Mutations in a minibinder designed against a MarR family regulator

The target was a MarR family winged helix-turn-helix transcriptional regulator from Lactobacillaceae.

Target sequence: MELQSSILNKYHTLLMLDDNDDVEKEWLIRQNKQAKGLSTVHFHILSYLQRHPNATAKAISEELQVLRGTLSKRLFFLIQRHLIIVNTNPKDGRSKCYLLTEPGYKLAQSHNNLLQQKNRQLESCLQNFSTQQLQTINIFLAEFVTAETKITYSK

Starting binder sequence: MPPRPVSAAARAFYRRFKRIAADDDAADRALERMDDREFAIFFFRLLGYPEGEALARLERMSDEELDEFYDEIIDFLTEIRAAERQ

Predicted starting complex, target first:
Amino acid sequence: MELQSSILNKYHTLLMLDDNDDVEKEWLIRQNKQAKGLSTVHFHILSYLQRHPNATAKAISEELQVLRGTLSKRLFFLIQRHLIIVNTNPKDGRSKCYLLTEPGYKLAQSHNNLLQQKNRQLESCLQNFSTQQLQTINIFLAEFVTAETKITYSK
Amino acid sequence: MPPRPVSAAARAFYRRFKRIAADDDAADRALERMDDREFAIFFFRLLGYPEGEALARLERMSDEELDEFYDEIIDFLTEIRAAERQ
């Protein structure tokens, strides 16, 4: 039946919208020109560090589900742009932890503002559903998140 | 933690990489475009290892060793960048 195909098409459309973030990046650059050249992952790192100062790379990698090699490149990029600094982990002198600079904090605030505006509009859409419908939707999304982590492709 | 002085060979390799990339900003973007395997090989080459040895070392590393490895990359690249300013 066509309902399952319609659901999959909408799911893939959401993924495409997230990958193509030109509108979001243009808005962020208008708020702060230092946003230029940053990826979505860079912004999520900045927002995470605002909530969790002195986080280790391991904690960031686990929260954002970003591979450690990818994360190292993103952190290095942010350091070179003077948006974060490296600190020594006070609990473990061998691991590194990270702090926002003042410019990094301002970018994190702009990103959080963008997310709040987006979420308010999306939450408005959720008001069209009953509690039971929302429970079903939540289960569906949780199952798709799990399924995505297990997808494999033929050799 | 072993000492990690930035060797002359590491500086020469990074300088060659930077010249191909045109400038520091272009070099940073080139690093950003590497996948994780390419990036790890790049770092092992900065340490003086041939590419084949770099792959073998990566395959043998535990999760804890990989975490330490990736923490060290950031520190080492930062030191190379600072050494180039001298």

All structures and binding outcomes described here came from computation, and none was measured.

The binder variant L31→I + T78→L came out ahead of the starting design in the prediction and became the parent. In helix 2, position 31 shifted its packing from target F76 to K73. In helix 5, T78 had only grazed target F76 and Q80, whereas L78 lay against F76 and I79. Leucine plausibly suited this nonpolar patch better than threonine, although neither mutation was tested alone.

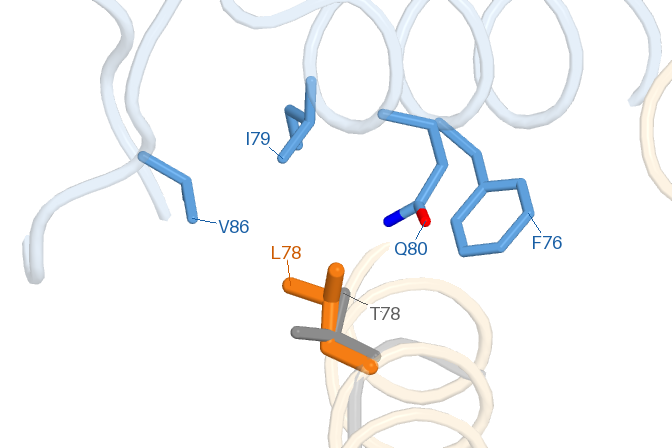
T78→L near target F76, I79 and Q80, with the old side chain gray, the new one orange and target residues blue. Throughout, dashed lines are the polar contacts of just the one model drawn; the text goes by what most predictions agree on, which may be fewer bonds.

P5→E + R29→E + L66→R + D71→E was predicted to be harmful, and the parent was kept. Positions 5 and 66 had no lasting target contact before or after. E29 escaped the like charge of target R81 but gave up most of its packing on F77. The longer E71, in helix 5, retained the salt bridge to target R68 and added a salt bridge and hydrogen bonds to K96. These apparent gains left the setback largely unexplained.

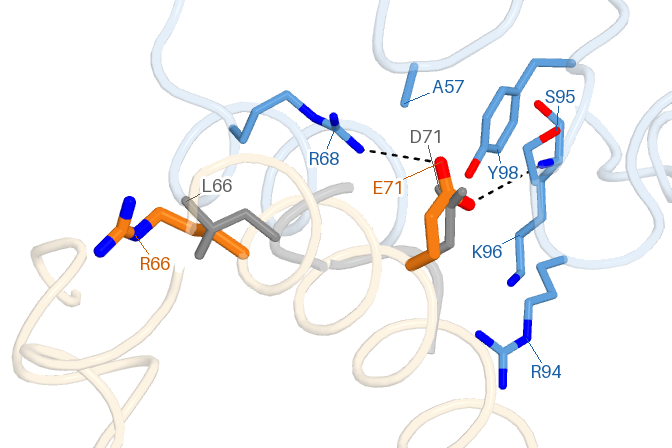
D71→E and L66→R, with target R68, R94 and K96.

I31→F + E68→D came out behind in the prediction and was dropped. The aromatic F31 contacted target F76 instead of K73, while binder position 68 kept its salt bridge to target R94. Binder D25 lost its salt bridge to target R81, and D28 its contact with Q80, so the bulkier ring may have displaced helix 2.

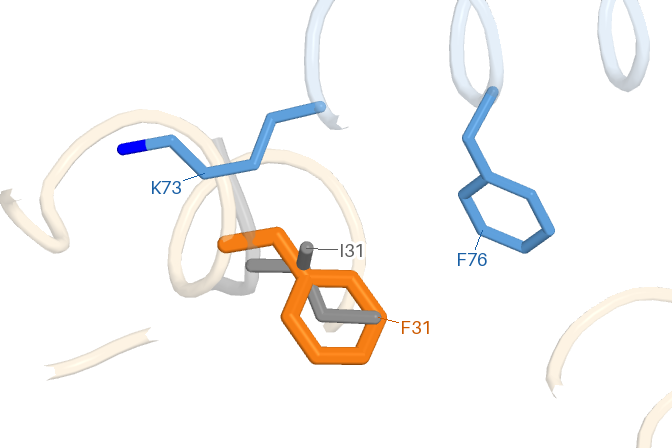
I31→F beside target K73 and F76.

M1→I + E32→A + D36→E + L78→Q was predicted to be very harmful and was discarded. No reliable complex was modelled. In the parent, E32 of helix 2 had hydrogen-bonded to target H42 and paired with R74, which an alanine side chain cannot do. D36 of helix 3 had engaged target T70 and K73, and glutamate would have placed its charge farther out. Q78 made a nonpolar contact polar, while M1 had been peripheral. The blame could not be apportioned.

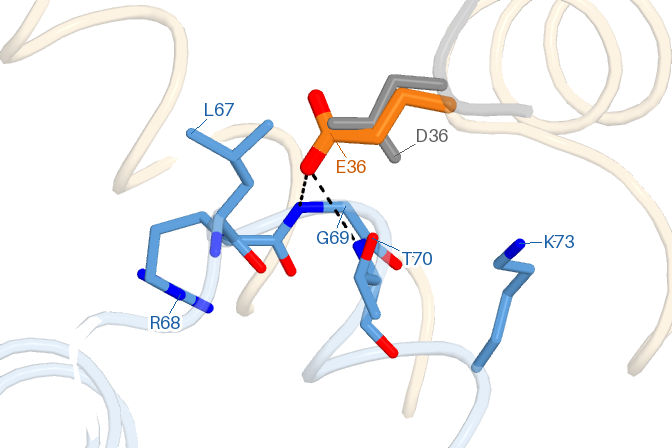
D36→E near target G69, T70 and K73.

With E32→P + D67→Y, the design fell far behind the parent in the prediction, and neither mutation was kept. The binder's placement became uncertain. Proline removed the acid facing target H42 and R74 and could have distorted helix 2, while tyrosine removed the charge with which D67, in helix 5, had paired with target K58 and R68.

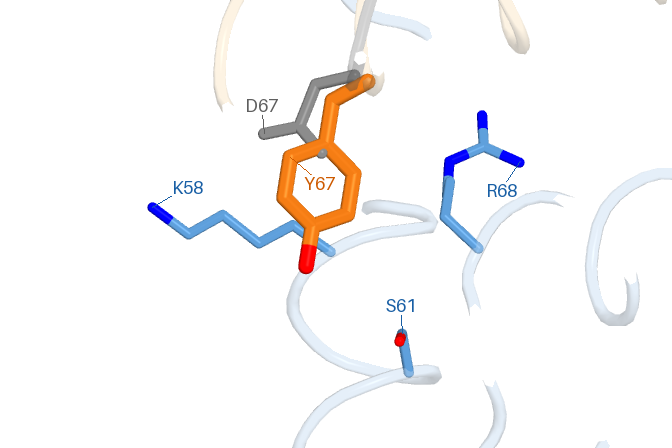
D67→Y near target K58, S61 and R68.

E32→D + D67→S + Y70→I was predicted to be helpful and became the new parent. D32 preserved the contacts with target H42, R74 and F77 on a shorter side chain. S67 exchanged its salt bridges for hydrogen bonds to the backbone of target R68 and G69. In helix 5, I70 packed against target G69 and K73, where tyrosine had met R68, G69 and S72. Binder D71 gained a hydrogen bond to target S72, and I74 reached K73 and F76. The smaller side chains may together have let the binder settle closer.

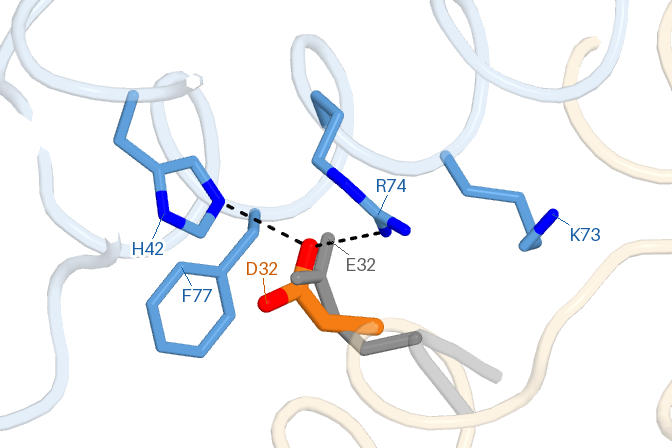
E32→D among target H42, K73, R74 and F77.

The variant D28→L + D32→M + D71→W + I74→M came out behind in the prediction and was not retained. L28, in helix 2, touched target F77 but no longer Q80. M32 lay against K73 and F77 but lost the bonds to the H42 and R74 side chains. W71 traded a salt bridge to R68 and a hydrogen bond to S72 for packing, while M74 kept the contacts of isoleucine. Added nonpolar surface probably failed to replace the lost polar pairings.

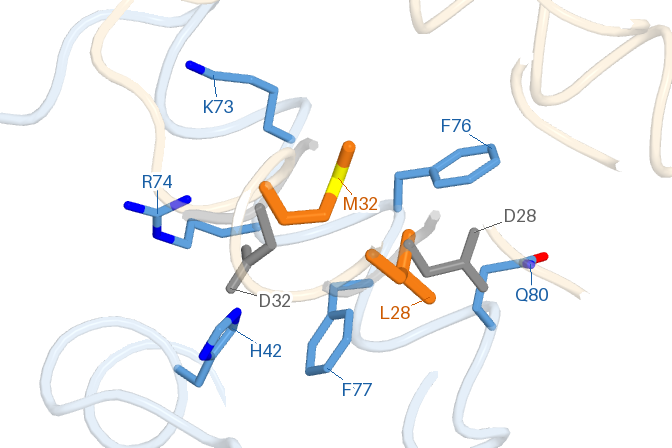
D32→M and D28→L, with target H42, R74, F77 and Q80.

R29→D + I70→L was predicted to be strongly harmful, leaving the parent unchanged. D29 formed a salt bridge with target R81 but no longer rested on F77, and L70 kept G69 but lost K73. Binder D28 and F39 also lost their packing on target F77 and K73, respectively. Packing at these two helical target residues seemed to matter more than the new charge pair.

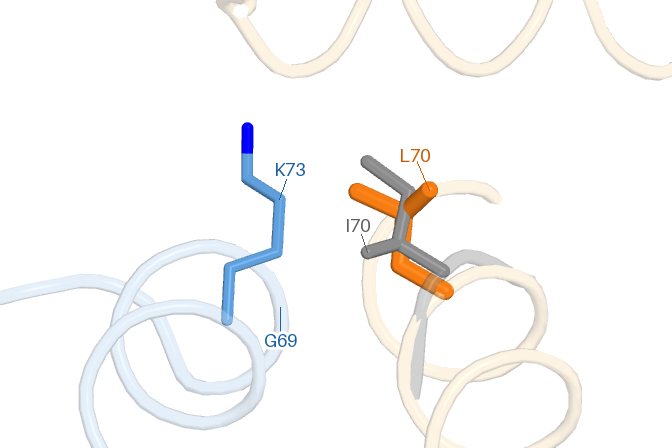
I70→L beside target G69 and K73.

The prediction put S7→A + R29→E + D32→E + S67→D far behind the parent, and the set was rejected. Position 7 stayed away from the target, and E29 still touched target F77. E32 retained the bonds to the H42 and R74 side chains but lost a backbone hydrogen bond with R74. D67 kept the hydrogen bonds of serine and added packing on target L67 and R68. Such modest changes did not explain so large a decline.

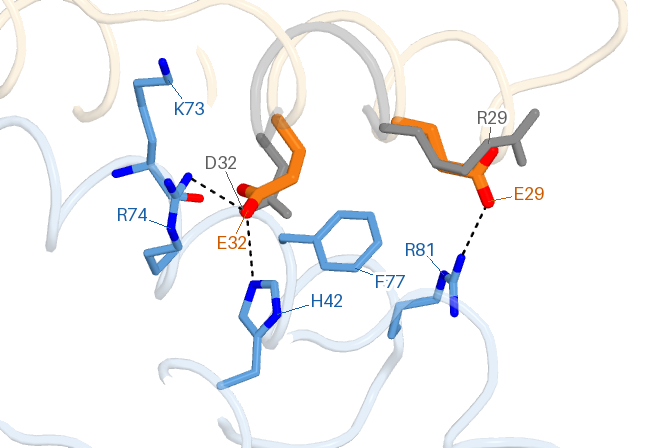
D32→E and R29→E, with target H42, R74, F77 and R81.

D32→P + R81→I was predicted to be very harmful and was set aside. No dependable binding mode emerged. Proline again deprived target H42 and R74 of their acidic partner, and isoleucine could not supply the hydrogen bond that binder R81, in helix 5, had made to target Q80.

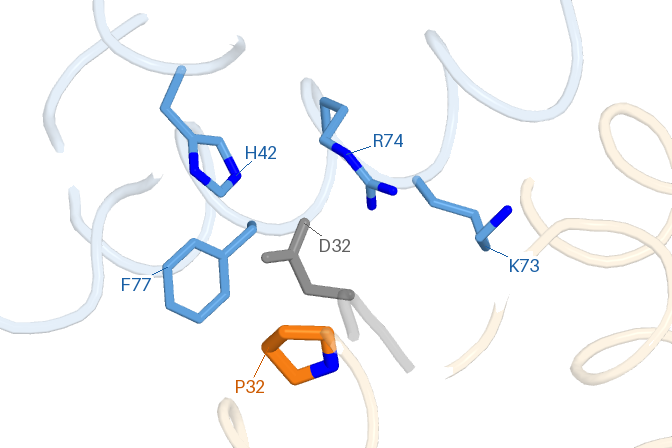
D32→P near target H42 and R74, with the variant laid onto the parent's pose.

I31→R + D32→R came out far behind in the prediction, so the parent stood. The binder could not be placed with confidence. I31 had packed against target K73 and D32 had paired with R74, so both arginines would have faced positive charges, making repulsion a likely cause.

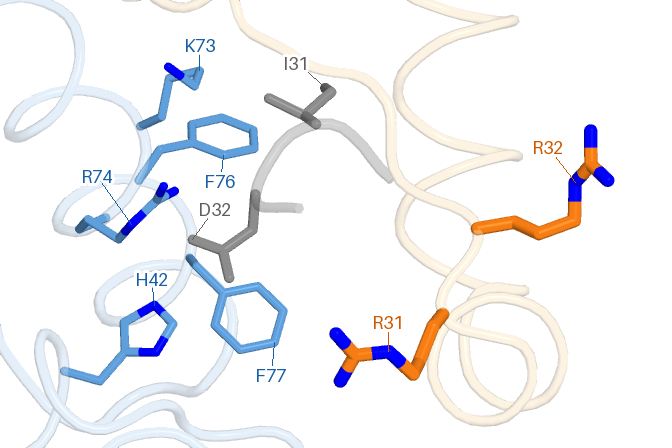
D32→R and I31→R near target K73, R74 and F76, with the variant laid onto the parent's pose.

F39→Y + D75→M was predicted to do severe harm and was not carried forward. It yielded no trustworthy complex. F39, in helix 3, had lain against target K73, where an added hydroxyl might have fitted poorly. Methionine removed the acid with which D75, in helix 5, had paired with target K96. Either change could have been responsible.

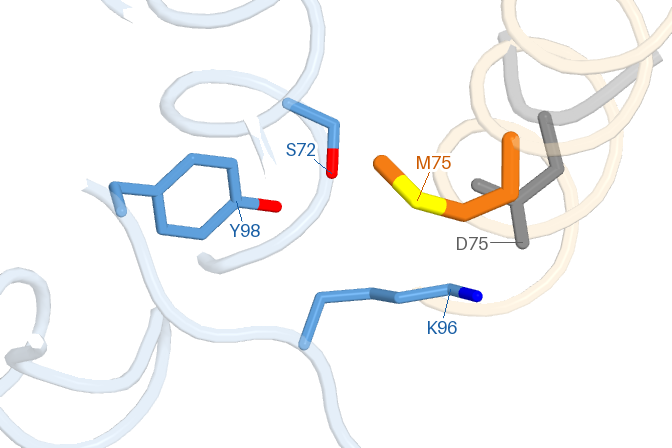
D75→M near target S72, K96 and Y98.

For D32→E + L78→M + R85→T, the prediction was far behind the parent, which was kept. E32 retained all the contacts of aspartate, and M78 still met target F76 and I79. T85 lost the hydrogen bond that arginine had made from helix 5 to target Q80, and binder R29 came near the like charge of target R81. Both variants restoring E32 fared badly, hinting that this parent preferred the shorter acid, though each carried other mutations.

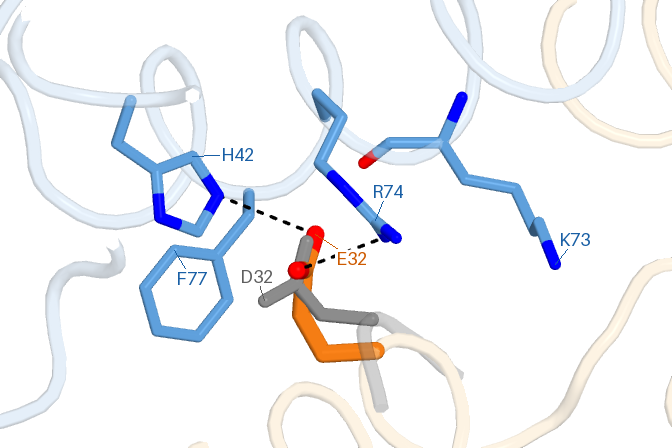
D32→E beside target H42, R74 and F77.

D28→E + F39→V + D71→Y + I74→V was predicted to be highly harmful and was discarded. The model found no convincing arrangement. The valines shrank side chains that had covered target K73 and, for I74, also S72 and F76. Y71 removed the acid paired with R68, and E28 lengthened a residue already against F77 and Q80. Lost packing and charge pairing may both have contributed.

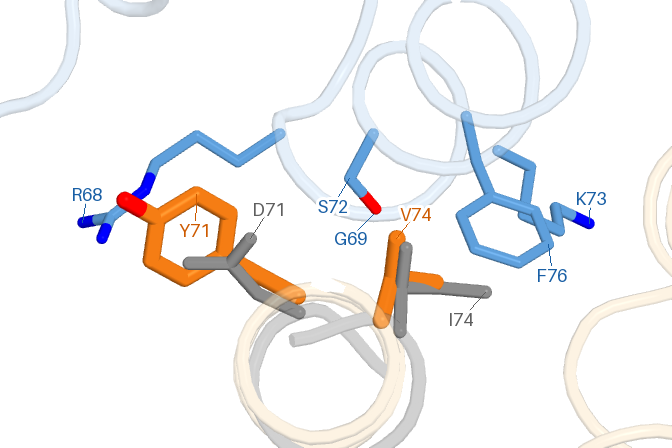
I74→V and D71→Y, with target R68, S72, K73 and F76.

D28→N + F69→L + D75→E + L78→I came out ahead in the prediction and was adopted. The neutral N28 added target F76 to its contacts with F77 and Q80, and I31 moved from K73 to F76. I78 kept F76 but lost I79, E75 only brushed K96 instead of forming a salt bridge, and position 69 remained off the interface. Closer packing around F76, perhaps eased by removing a nearby charge, could have outweighed these losses.

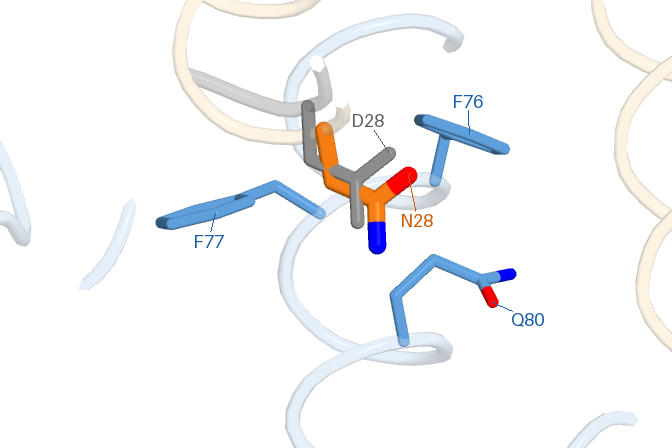
D28→N beside target F76, F77 and Q80.

This variant was the best overall and came out far ahead of the starting design in the prediction, with a confidently modelled interface. Relative to the start, it carried D28→N + L31→I + E32→D + D67→S + F69→L + Y70→I + D75→E + T78→I.

Final binder sequence: MPPRPVSAAARAFYRRFKRIAADDDAANRAIDRMDDREFAIFFFRLLGYPEGEALARLERMSDEELSELIDEIIEFLIEIRAAERQ

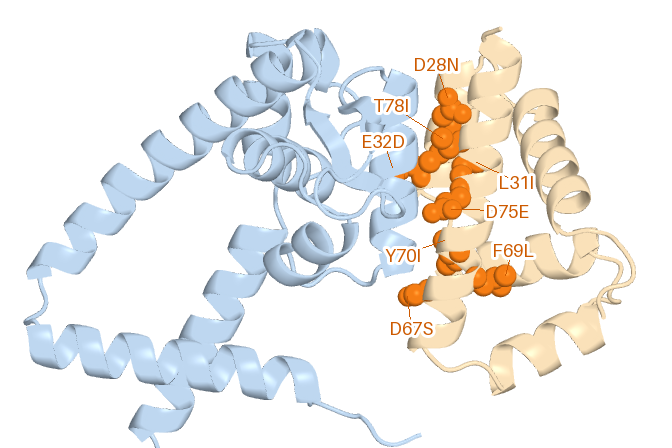
The final complex, with the target pale blue, the binder pale orange and side chains that differ from the start as orange spheres.

The predictions favored an acid at binder position 32, probably aspartate, facing target H42 and R74. They favored nonpolar side chains around target F76 (I31, I74, L77 and I78) and along K73 (F39, I70 and I74), with N28 and R29 against F77. Polar contacts surrounded this packing: binder D25 with target R81, D36 with T70 and K73, D71 with S72, and binder R81 and R85 with Q80. The predictions argued against losing the acid at 32, placing arginines at 31 and 32, putting aromatics at 31 or 71, shrinking 39 and 74, or replacing the arginines at 29, 81 and 85. Extra salt bridges did not ensure better predicted binding. Because mutations always came in groups, each single-position preference remained an inference.